# Antibody swaps against the HicA-like protein YcfA

The target is YcfA, a predicted bacterial RNA-binding protein of the HicA-like mRNA interferase family.

Target sequence: MNYREITRKLMALGCDELPRRGGGSHRKWFNPITQRVTSLPDWGSRDLKPGTIRAAMRQLGIEWKAFENLSKKQPMDEAKGTNPPCKSPPE

Starting antibody Fv, with heavy (HC) and light (LC) chains each numbered sequentially: VH: EVQLQESGPSLVKPSQTLSLTCSVTGVSITSGYWNWIRKFPGNKFEYMGYIDLDGDTFYNPSLKSRISFTRDTSKNQFYLKLNSVTTEDTATYYCAIANHRIWGAGTTVTVSS VL: DVVMTQSPVSLPVSLGDQASISCRSSQSLLYDNGETYLHWFLQKPGQSPKLLIYKVSNLFSGVPDRFSGSGSGTDFTFKISRVEAEDLGVYFCFQTLSGPWTFGGGTKLEIK

In silico complex, binder last:
Amino acid sequence: MNYREITRKLMALGCDELPRRGGGSHRKWFNPITQRVTSLPDWGSRDLKPGTIRAAMRQLGIEWKAFENLSKKQPMDEAKGTNPPCKSPPE
Amino acid sequence: EVQLQESGPSLVKPSQTLSLTCSVTGVSITSGYWNWIRKFPGNKFEYMGYIDLDGDTFYNPSLKSRISFTRDTSKNQFYLKLNSVTTEDTATYYCAIANHRIWGAGTTVTVSS
Amino acid sequence: DVVMTQSPVSLPVSLGDQASISCRSSQSLLYDNGETYLHWFLQKPGQSPKLLIYKVSNLFSGVPDRFSGSGSGTDFTFKISRVEAEDLGVYFCFQTLSGPWTFGGGTKLEIK
Repeated sequence: MNYREITRKLMALGCDELPRRGGGSHRKWFNPITQRVTSLPDWGSRDLKPGTIRAAMRQLGIEWKAFENLSKKQPMDEAKGTNPPCKSPPE
Repeated sequence: EVQLQESGPSLVKPSQTLSLTCSVTGVSITSGYWNWIRKFPGNKFEYMGYIDLDGDTFYNPSLKSRISFTRDTSKNQFYLKLNSVTTEDTATYYCAIANHRIWGAGTTVTVSS
Repeated sequence: DVVMTQSPVSLPVSLGDQASISCRSSQSLLYDNGETYLHWFLQKPGQSPKLLIYKVSNLFSGVPDRFSGSGSGTDFTFKISRVEAEDLGVYFCFQTLSGPWTFGGGTKLEIK
């Protein structure tokens, strides 16, 4: 799963990108429900390692099943309001 | 819920260092993105910078030679130090999380002889 | 730095009137992800800033739908369809796209 595919799911969960200040391949993502942030490498079309993706979901407070169970066909052409909310981890 | 509270001196003398603390509850500071903003008399806001979840910092270039941010993860606090203050640093200082969605109440600092 | 120019400085209104506030940025606030990072908040005396609208037109949670935002590029507008007494205070636009984040000078909404 590459950066674009991951971030489409994050947006569907209601997360926001925070604009980066400097160079580099990492972008900051924010979950408004948990108030948590993660860094994701933007390697373009290259897949991120599954462990990197899982760590980012944990950092954002998103349950892995919620992220994994999102439809691969994105509702990007919908008006807002059908996206599932970002979820806190059980802790 | 997430809450932020600023603390520190209300009066600092010129040429001294201003030190402020932001205390965070409801989320770990190792999972957040932490900002300092100040408001001058006359409703003028200035963004001071951030410390992120990795401990990396960004400083407003106007302050870069005078400012530093640190954090203490065991106390769940992050800190502002501003060196060589002048009366022009008199302001209300706020900490805020992420995209400025949640702010602390602010602490007023006066720089005066 | 991005310069944010806000007008008017003071906006006297009667209760129930529409209010409109303009904000202009010295450069485009559009990011490479297609989002525009212009936001609005309200501050009342002695209180923390309260976010109202993020990314031009999205209402923050708990904000009444009489508030709205619009615009693109460098020109943005904030509106209140029917002003209520609880809406009084100073309104600010700000950008989180580029360099140090920068803020408009504020618009004081007051009853005439």

However plausible they seem, all structures and binding effects here are computed predictions, not measurements.

## The Asp16–Arg21 loop and nearby strands

Problem: In step 1, what does HC Tyr50→Asn do, given that the tyrosine rests against target Arg21?

Solution: The modelled interaction gets stronger, making this the best design so far. Asn50 only grazes Arg21. A smaller polar side chain may leave the long arginine more room, though the contacts alone do not explain the gain.

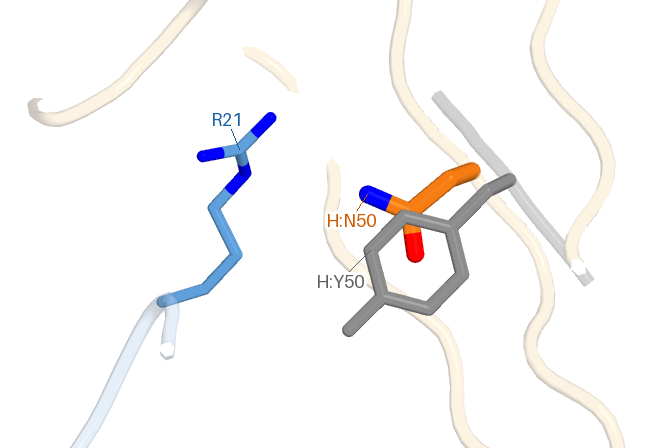
HC Tyr50→Asn beside target Arg21, with the old side chain gray, the new one orange and target residues blue. Only one of the repeated predictions is pictured each time, with dashes for its possible hydrogen bonds; the discussion ignores those that don't recur across predictions.

Problem: Step 2 pairs LC Tyr54→Asn with LC Trp101→Tyr. The old residues just brush target Asp16 and Arg21, respectively. What follows?

Solution: The pair is expected to enhance affinity and is carried forward. Asn54 hydrogen-bonds to Asp16, Tyr101 has no steady contact, and LC Tyr31 gains a hydrogen bond to target Arg27. An amide suits an acidic partner, but neither swap can be credited alone.

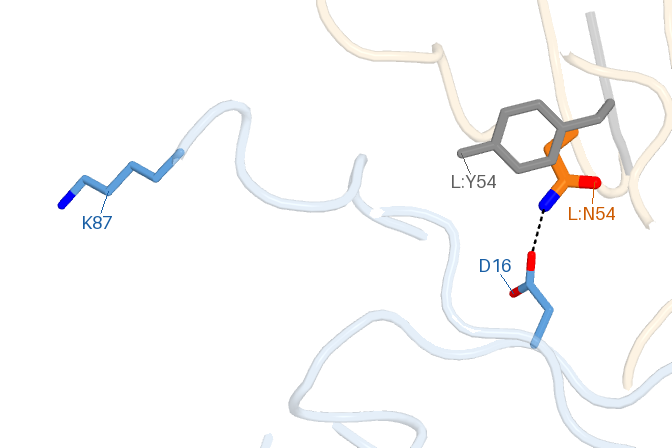
LC Tyr54→Asn with target Asp16 and Lys87.

Problem: Step 3 combines HC Leu53→Ser, LC Asp32→Tyr and LC Phe60→Tyr. Leu53 lies against target Lys28, Val37 and Thr38. Asp32 forms a salt bridge with target Arg27 but sits near the like-charged Glu17, while Phe60 has no steady contact. How does the trio fare?

Solution: The modelled interface deteriorates sharply, and the swaps are dropped. The pose shifts, with Tyr32 hydrogen-bonding to target Tyr3, Glu17 and Arg27, and Tyr60 reaching target Pro90. Ser53 hardly meets Val37. The new contacts probably cannot repay the lost salt bridge and leucine packing.

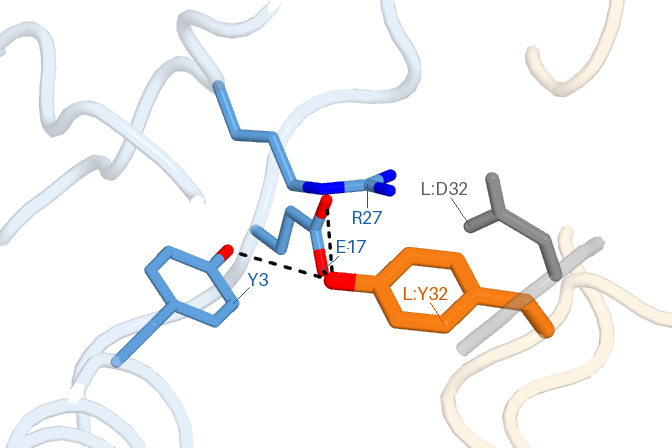
LC Asp32→Tyr with target Tyr3, Glu17 and Arg27.

Problem: What if LC Asp32→Tyr comes instead with HC Asn99→Val and LC Leu97→Val, as in step 4? Asp32 pairs with target Arg27, Asn99 touches target Phe30, and Leu97 covers target Pro19.

Solution: A large drop in affinity is expected, so none is kept. In a shifted pose, Val99 meets target Leu18, Val97 scarcely reaches Pro19, and Tyr32 hydrogen-bonds to target Glu17 and Arg27. LC Tyr31 loses its Glu17 packing and Arg27 bond. The missing salt bridge is again a suspect, alongside thinner cover of the proline.

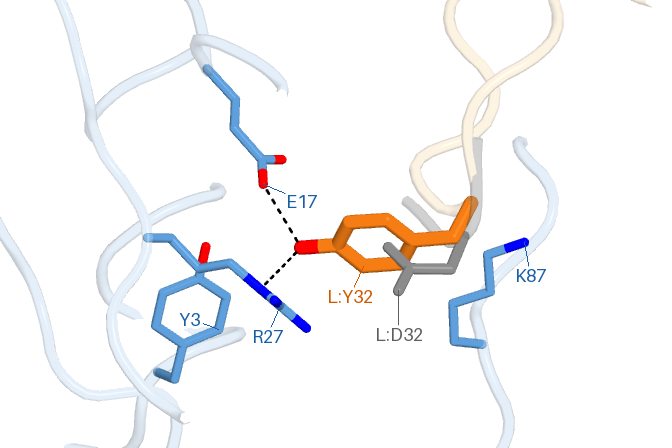
LC Asp32→Tyr with target Tyr3, Glu17, Arg27 and Lys87.

Problem: Step 5 tries HC Leu53→Phe, at the contact with target Lys28, Val37 and Thr38, plus LC Asn33→Asp, at a hydrogen bond to target Glu17. What is the effect?

Solution: The pair is predicted to be highly damaging and is discarded. No reliable pose emerges, so the reasons are conjecture: Asp33 could repel Glu17, and a rigid ring might crowd the strands that leucine fits.

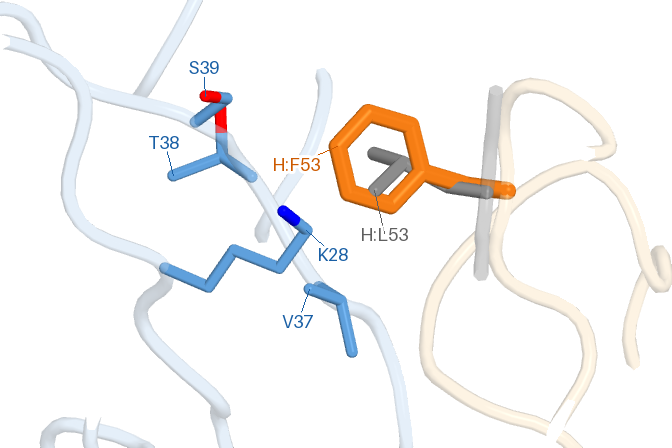
HC Leu53→Phe laid onto the earlier design's pose, with target Lys28, Val37, Thr38 and Ser39.

Problem: HC Phe58 leans on target Arg21. What comes of HC Phe58→Trp in step 6?

Solution: The swap is predicted to be tolerated, with no clear gain, so phenylalanine stays. Trp58 leans on the same arginine, suggesting that either aromatic face serves.

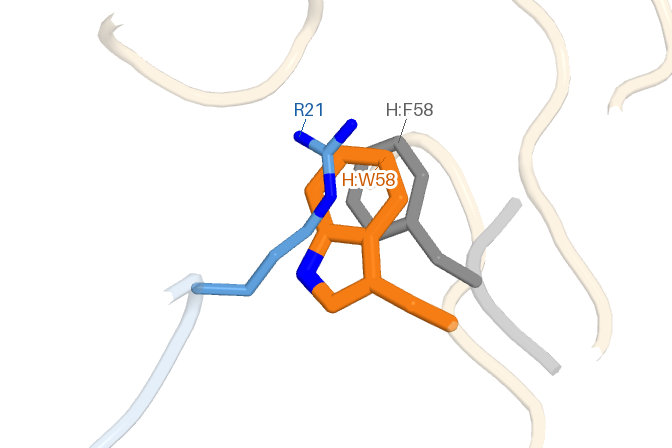
HC Phe58→Trp beside target Arg21.

## The surface from Phe30 to Val37

Problem: HC Ala98 sits against target Phe30. How does step 7, HC Ala98→Leu, affect the interface?

Solution: The modelled interaction gets weaker, and alanine is retained. Leu98 finds no steady contact. HC His100 takes over from HC Asn99 against Phe30, and HC Asp52 stops packing against target Lys28. The space probably fits a methyl group, with anything much larger rearranging the loop.

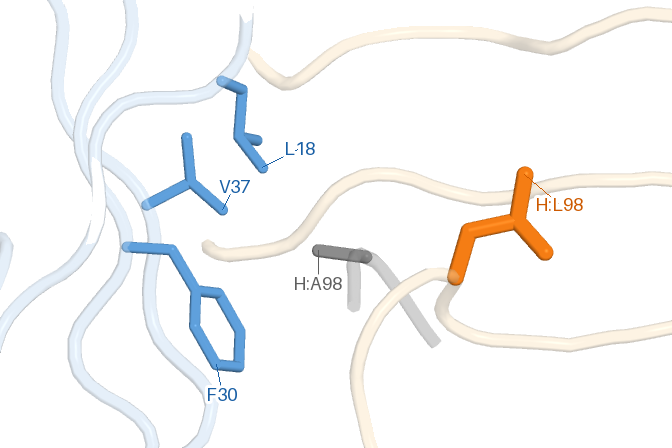
HC Ala98→Leu with target Leu18, Phe30 and Val37.

Problem: Step 8 makes HC Ile97→Lys, where isoleucine presses against target Gln35. What happens?

Solution: This is expected to reduce affinity severely and is set aside. The complex cannot be modelled with confidence. A long, charged side chain may be hard to bury where a compact hydrophobic one sat.

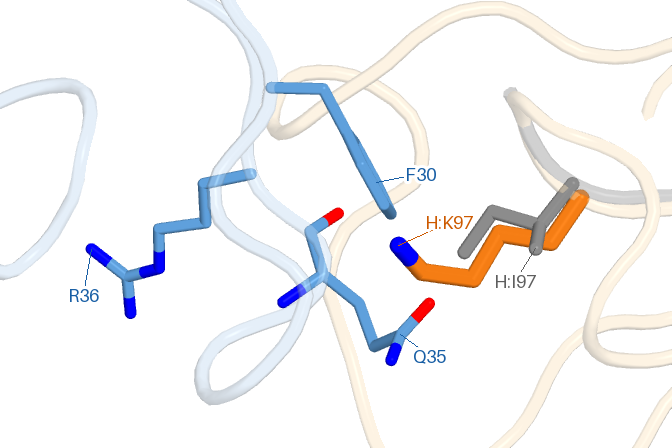
HC Ile97→Lys laid onto the earlier design's pose, with target Phe30, Gln35 and Arg36.

Problem: HC Gly32 makes only glancing contact with target Val37. What does HC Gly32→Thr bring in step 9?

Solution: The modelled interaction is essentially unchanged, and glycine remains. Thr32 packs against Val37 and hydrogen-bonds to the backbone of target Gln35. Those gains may be offset by the cost of stripping water from a hydroxyl or constraining the loop.

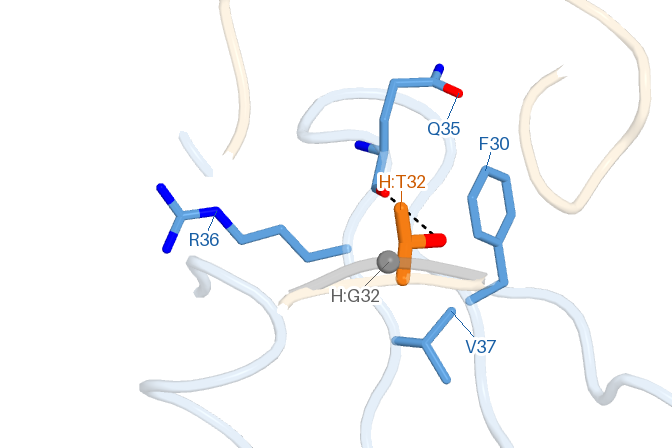
HC Gly32→Thr with target Phe30, Gln35, Arg36 and Val37.

Problem: Step 10 brings HC Val27→Leu, HC Ile97→Val and LC Leu59→Arg. Val27 skims target Thr34, Gln35 and Arg36, Ile97 contacts Gln35, and Leu59 has no steady partner. What is the result?

Solution: The modelled interface improves, and all three join the best design so far. Leu27 settles against Gln35 and Arg36, Val97 keeps the Gln35 contact, and Arg59 remains unengaged. Leucine's extra reach toward the carbon stems of those polar side chains is a plausible cause, though it is not tested alone.

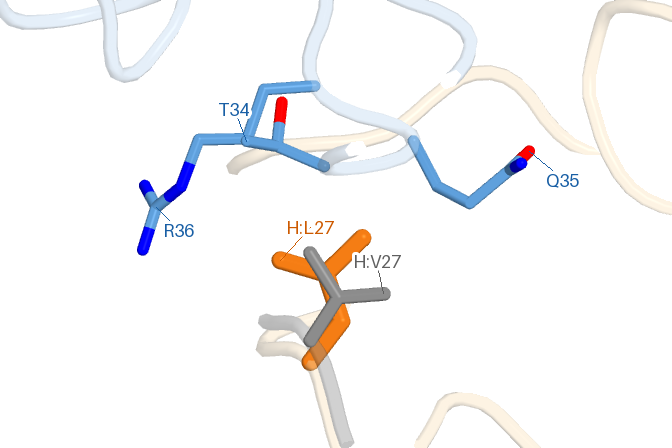
HC Val27→Leu with target Thr34, Gln35 and Arg36.

## The binder loops around Glu17, Arg21 and Phe30

Problem: LC Asn33 hydrogen-bonds to target Glu17, and LC Leu97 rests on target Pro19. How do LC Asn33→Gln and LC Leu97→Phe fare in step 11?

Solution: The modelled interaction gets much weaker, so both are dropped. The pose moves: Gln33 meets target Met11 instead of Glu17, Phe97 only brushes Pro19, and LC Tyr31 loses that proline too. HC Asp52 gains a salt bridge to target Arg21, evidently without compensating. The original lengths and shapes seem to suit this loop better.

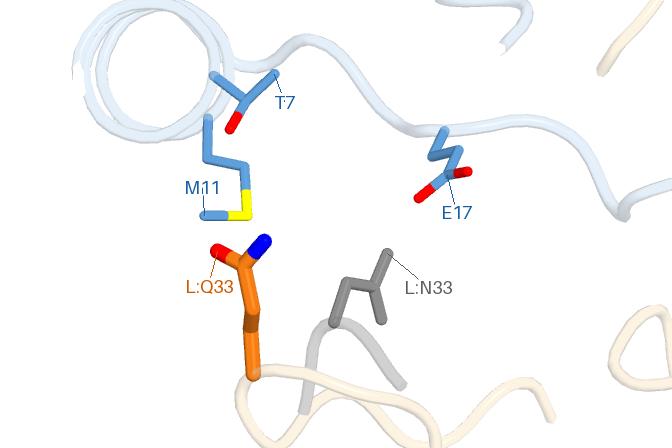
LC Asn33→Gln with target Thr7, Met11 and Glu17.

Problem: HC His100 has no steady contact with the target. What does step 12, HC His100→Gly, change?

Solution: The swap is predicted to be tolerated but is not adopted at this step. Gly100 is equally unengaged, and HC Val97 loses its contact with target Gln35. The histidine side chain appears to contribute little.

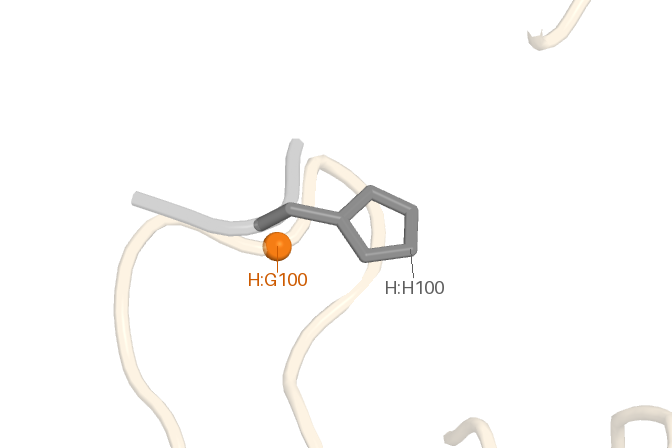
HC His100→Gly, with no target residue close enough to be drawn.

Problem: Step 13 groups HC Phe58→Trp, HC Arg101→His and LC Phe60→Ala. Phe58 touches target Arg21, while the other two have no steady partner in the best design so far. What follows?

Solution: Expected affinity stays about level, and the set is not kept. Trp58 holds the Arg21 contact, His101 lies against target Phe30 and Pro32, and Ala60 stays unengaged. The histidine contacts may be modest, or offset by another swap.

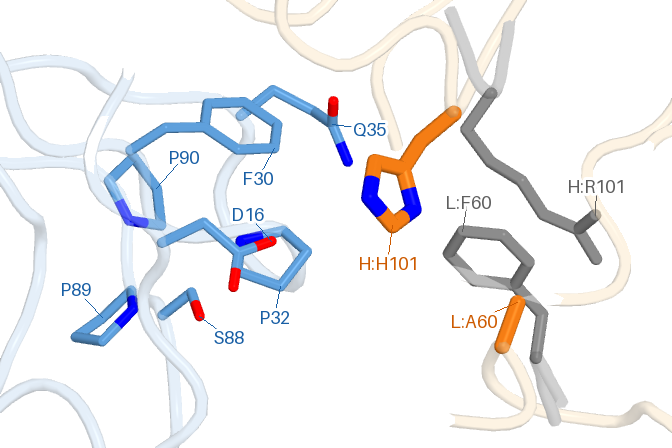
HC Arg101→His and LC Phe60→Ala, with target residues including Asp16, Phe30, Pro32 and Pro90.

Problem: HC Leu27 lies along target Gln35 and Arg36, and LC Tyr101 lightly touches target Arg21. What do HC Leu27→Phe and LC Tyr101→Ser do in step 14?

Solution: The modelled interface deteriorates markedly, and neither is retained. Both new residues keep similar contacts, although HC Val2 loses Gln35. That hardly explains so large a loss. Phenylalanine may displace its neighbor, or serine may remove support between the antibody chains.

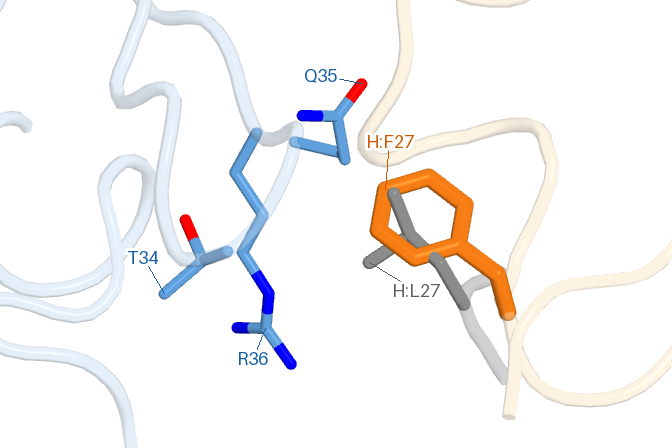
HC Leu27→Phe with target Thr34, Gln35 and Arg36.

Problem: Step 15 makes HC Gly32→Asp, HC Phe58→Tyr and LC Gly99→Lys. Gly32 grazes target Gln35 and Val37, Phe58 contacts target Arg21, and Gly99 has no steady contact. How does this combination do?

Solution: It is predicted to be very damaging and is abandoned. No dependable pose is found. Since threonine at HC 32 and tryptophan at HC 58 are tolerated, the new charges are the likelier causes: aspartate beside the hydrophobic Val37, or lysine near Arg21.

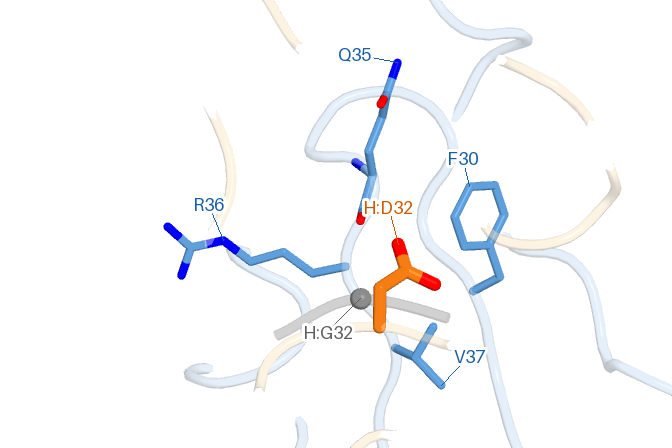
HC Gly32→Asp with target Phe30, Gln35, Arg36 and Val37.

Problem: Step 16 applies HC Asn99→His, HC His100→Gly and HC Arg101→His. Of the old residues, only Asn99 has a steady contact, with target Phe30. What is the outcome?

Solution: Together they are predicted to be advantageous, giving a new best design so far. His99 meets target Leu18, His101 meets Phe30, and Gly100 stays unengaged. HC Val97 also gains Phe30, HC Leu53 gains target Thr38, and LC Lys55 packs against target Asp16. Two rings may cover this hydrophobic patch well, with glycine easing the turn. His99 is the only swap not seen before, but it may depend on the other two.

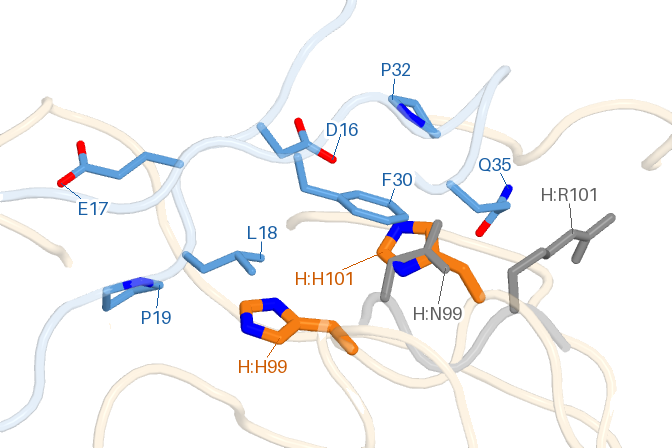
HC Asn99→His and HC Arg101→His, with target residues including Leu18, Phe30 and Pro32.

Problem: In step 17, what happens when HC Ala98→Leu, at the contact with target Phe30, accompanies LC Asp32→Trp, at the salt bridge with target Arg27?

Solution: The pair is expected to reduce affinity greatly and is rejected. The pose shifts, leaving Leu98 without a steady contact and Trp32 against Arg27 with no charge pairing. HC His101 loses Phe30 while HC His99 picks it up, and LC Tyr101 loses a hydrogen bond to target Arg21. Leu98 is already unfavorable alone, and removing the salt bridge probably adds to the harm.

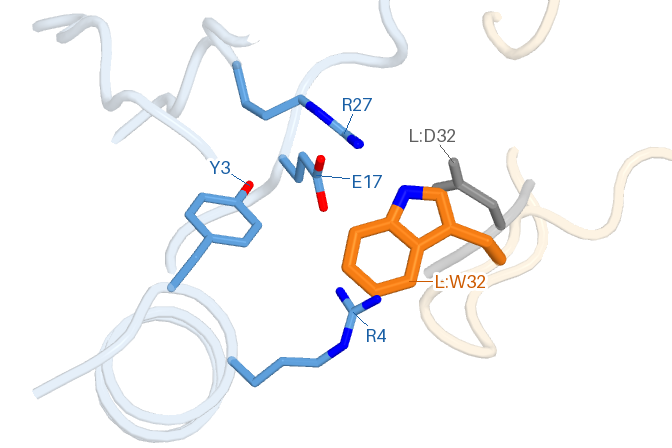
LC Asp32→Trp with target Tyr3, Arg4, Glu17 and Arg27.

## The whole interface

The overall best design comes from step 16. It carries HC Val27→Leu, Tyr50→Asn, Ile97→Val, Asn99→His, His100→Gly and Arg101→His, plus LC Tyr54→Asn, Leu59→Arg and Trp101→Tyr. Its interface is modelled with confidence, and its predicted interaction is far stronger than that of the starting design.

Final sequence: VH: EVQLQESGPSLVKPSQTLSLTCSVTGLSITSGYWNWIRKFPGNKFEYMGNIDLDGDTFYNPSLKSRISFTRDTSKNQFYLKLNSVTTEDTATYYCAVAHGHIWGAGTTVTVSS VL: DVVMTQSPVSLPVSLGDQASISCRSSQSLLYDNGETYLHWFLQKPGQSPKLLINKVSNRFSGVPDRFSGSGSGTDFTFKISRVEAEDLGVYFCFQTLSGPYTFGGGTKLEIK

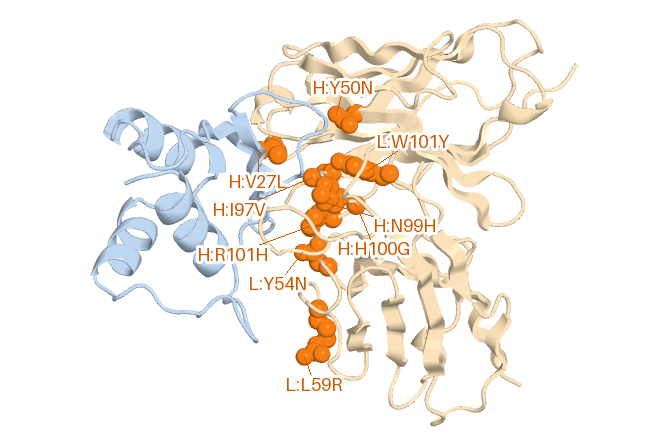
The whole final complex, with the target pale blue, the binder pale orange and side chains that differ from the start as orange spheres.

Against target Leu18, Phe30 and Gln35–Thr38, the predictions favor closely fitted, mostly hydrophobic side chains: leucine at HC 27 and 53, valine at HC 97, alanine at HC 98, and histidines at HC 99 and 101. HC Ser31 adds a backbone hydrogen bond to target Val37.

Around the target's charged residues, the favored design keeps three salt bridges: HC Asp52 to Lys28, LC Asp32 to Arg27, and LC Lys55 to Asp16. LC Asn33 hydrogen-bonds to target Glu17, while LC Tyr31, Tyr37 and Leu97 enclose target Pro19. Target Arg21 is met by an aromatic ring at HC 58 and hydrogen bonds from HC Tyr33, HC Tyr47 and LC Tyr101, with the smaller asparagine preferred at HC 50.

The predictions argue most directly against bulk at HC 98 and lysine at HC 97. With less certainty, because the swaps come in groups, they also disfavor aromatics at LC 32, replacing HC Leu53, LC Asn33 or LC Leu97, and adding charge at HC 32 or LC 99. Extra contacts that come with a shifted pose do not pay off in these models.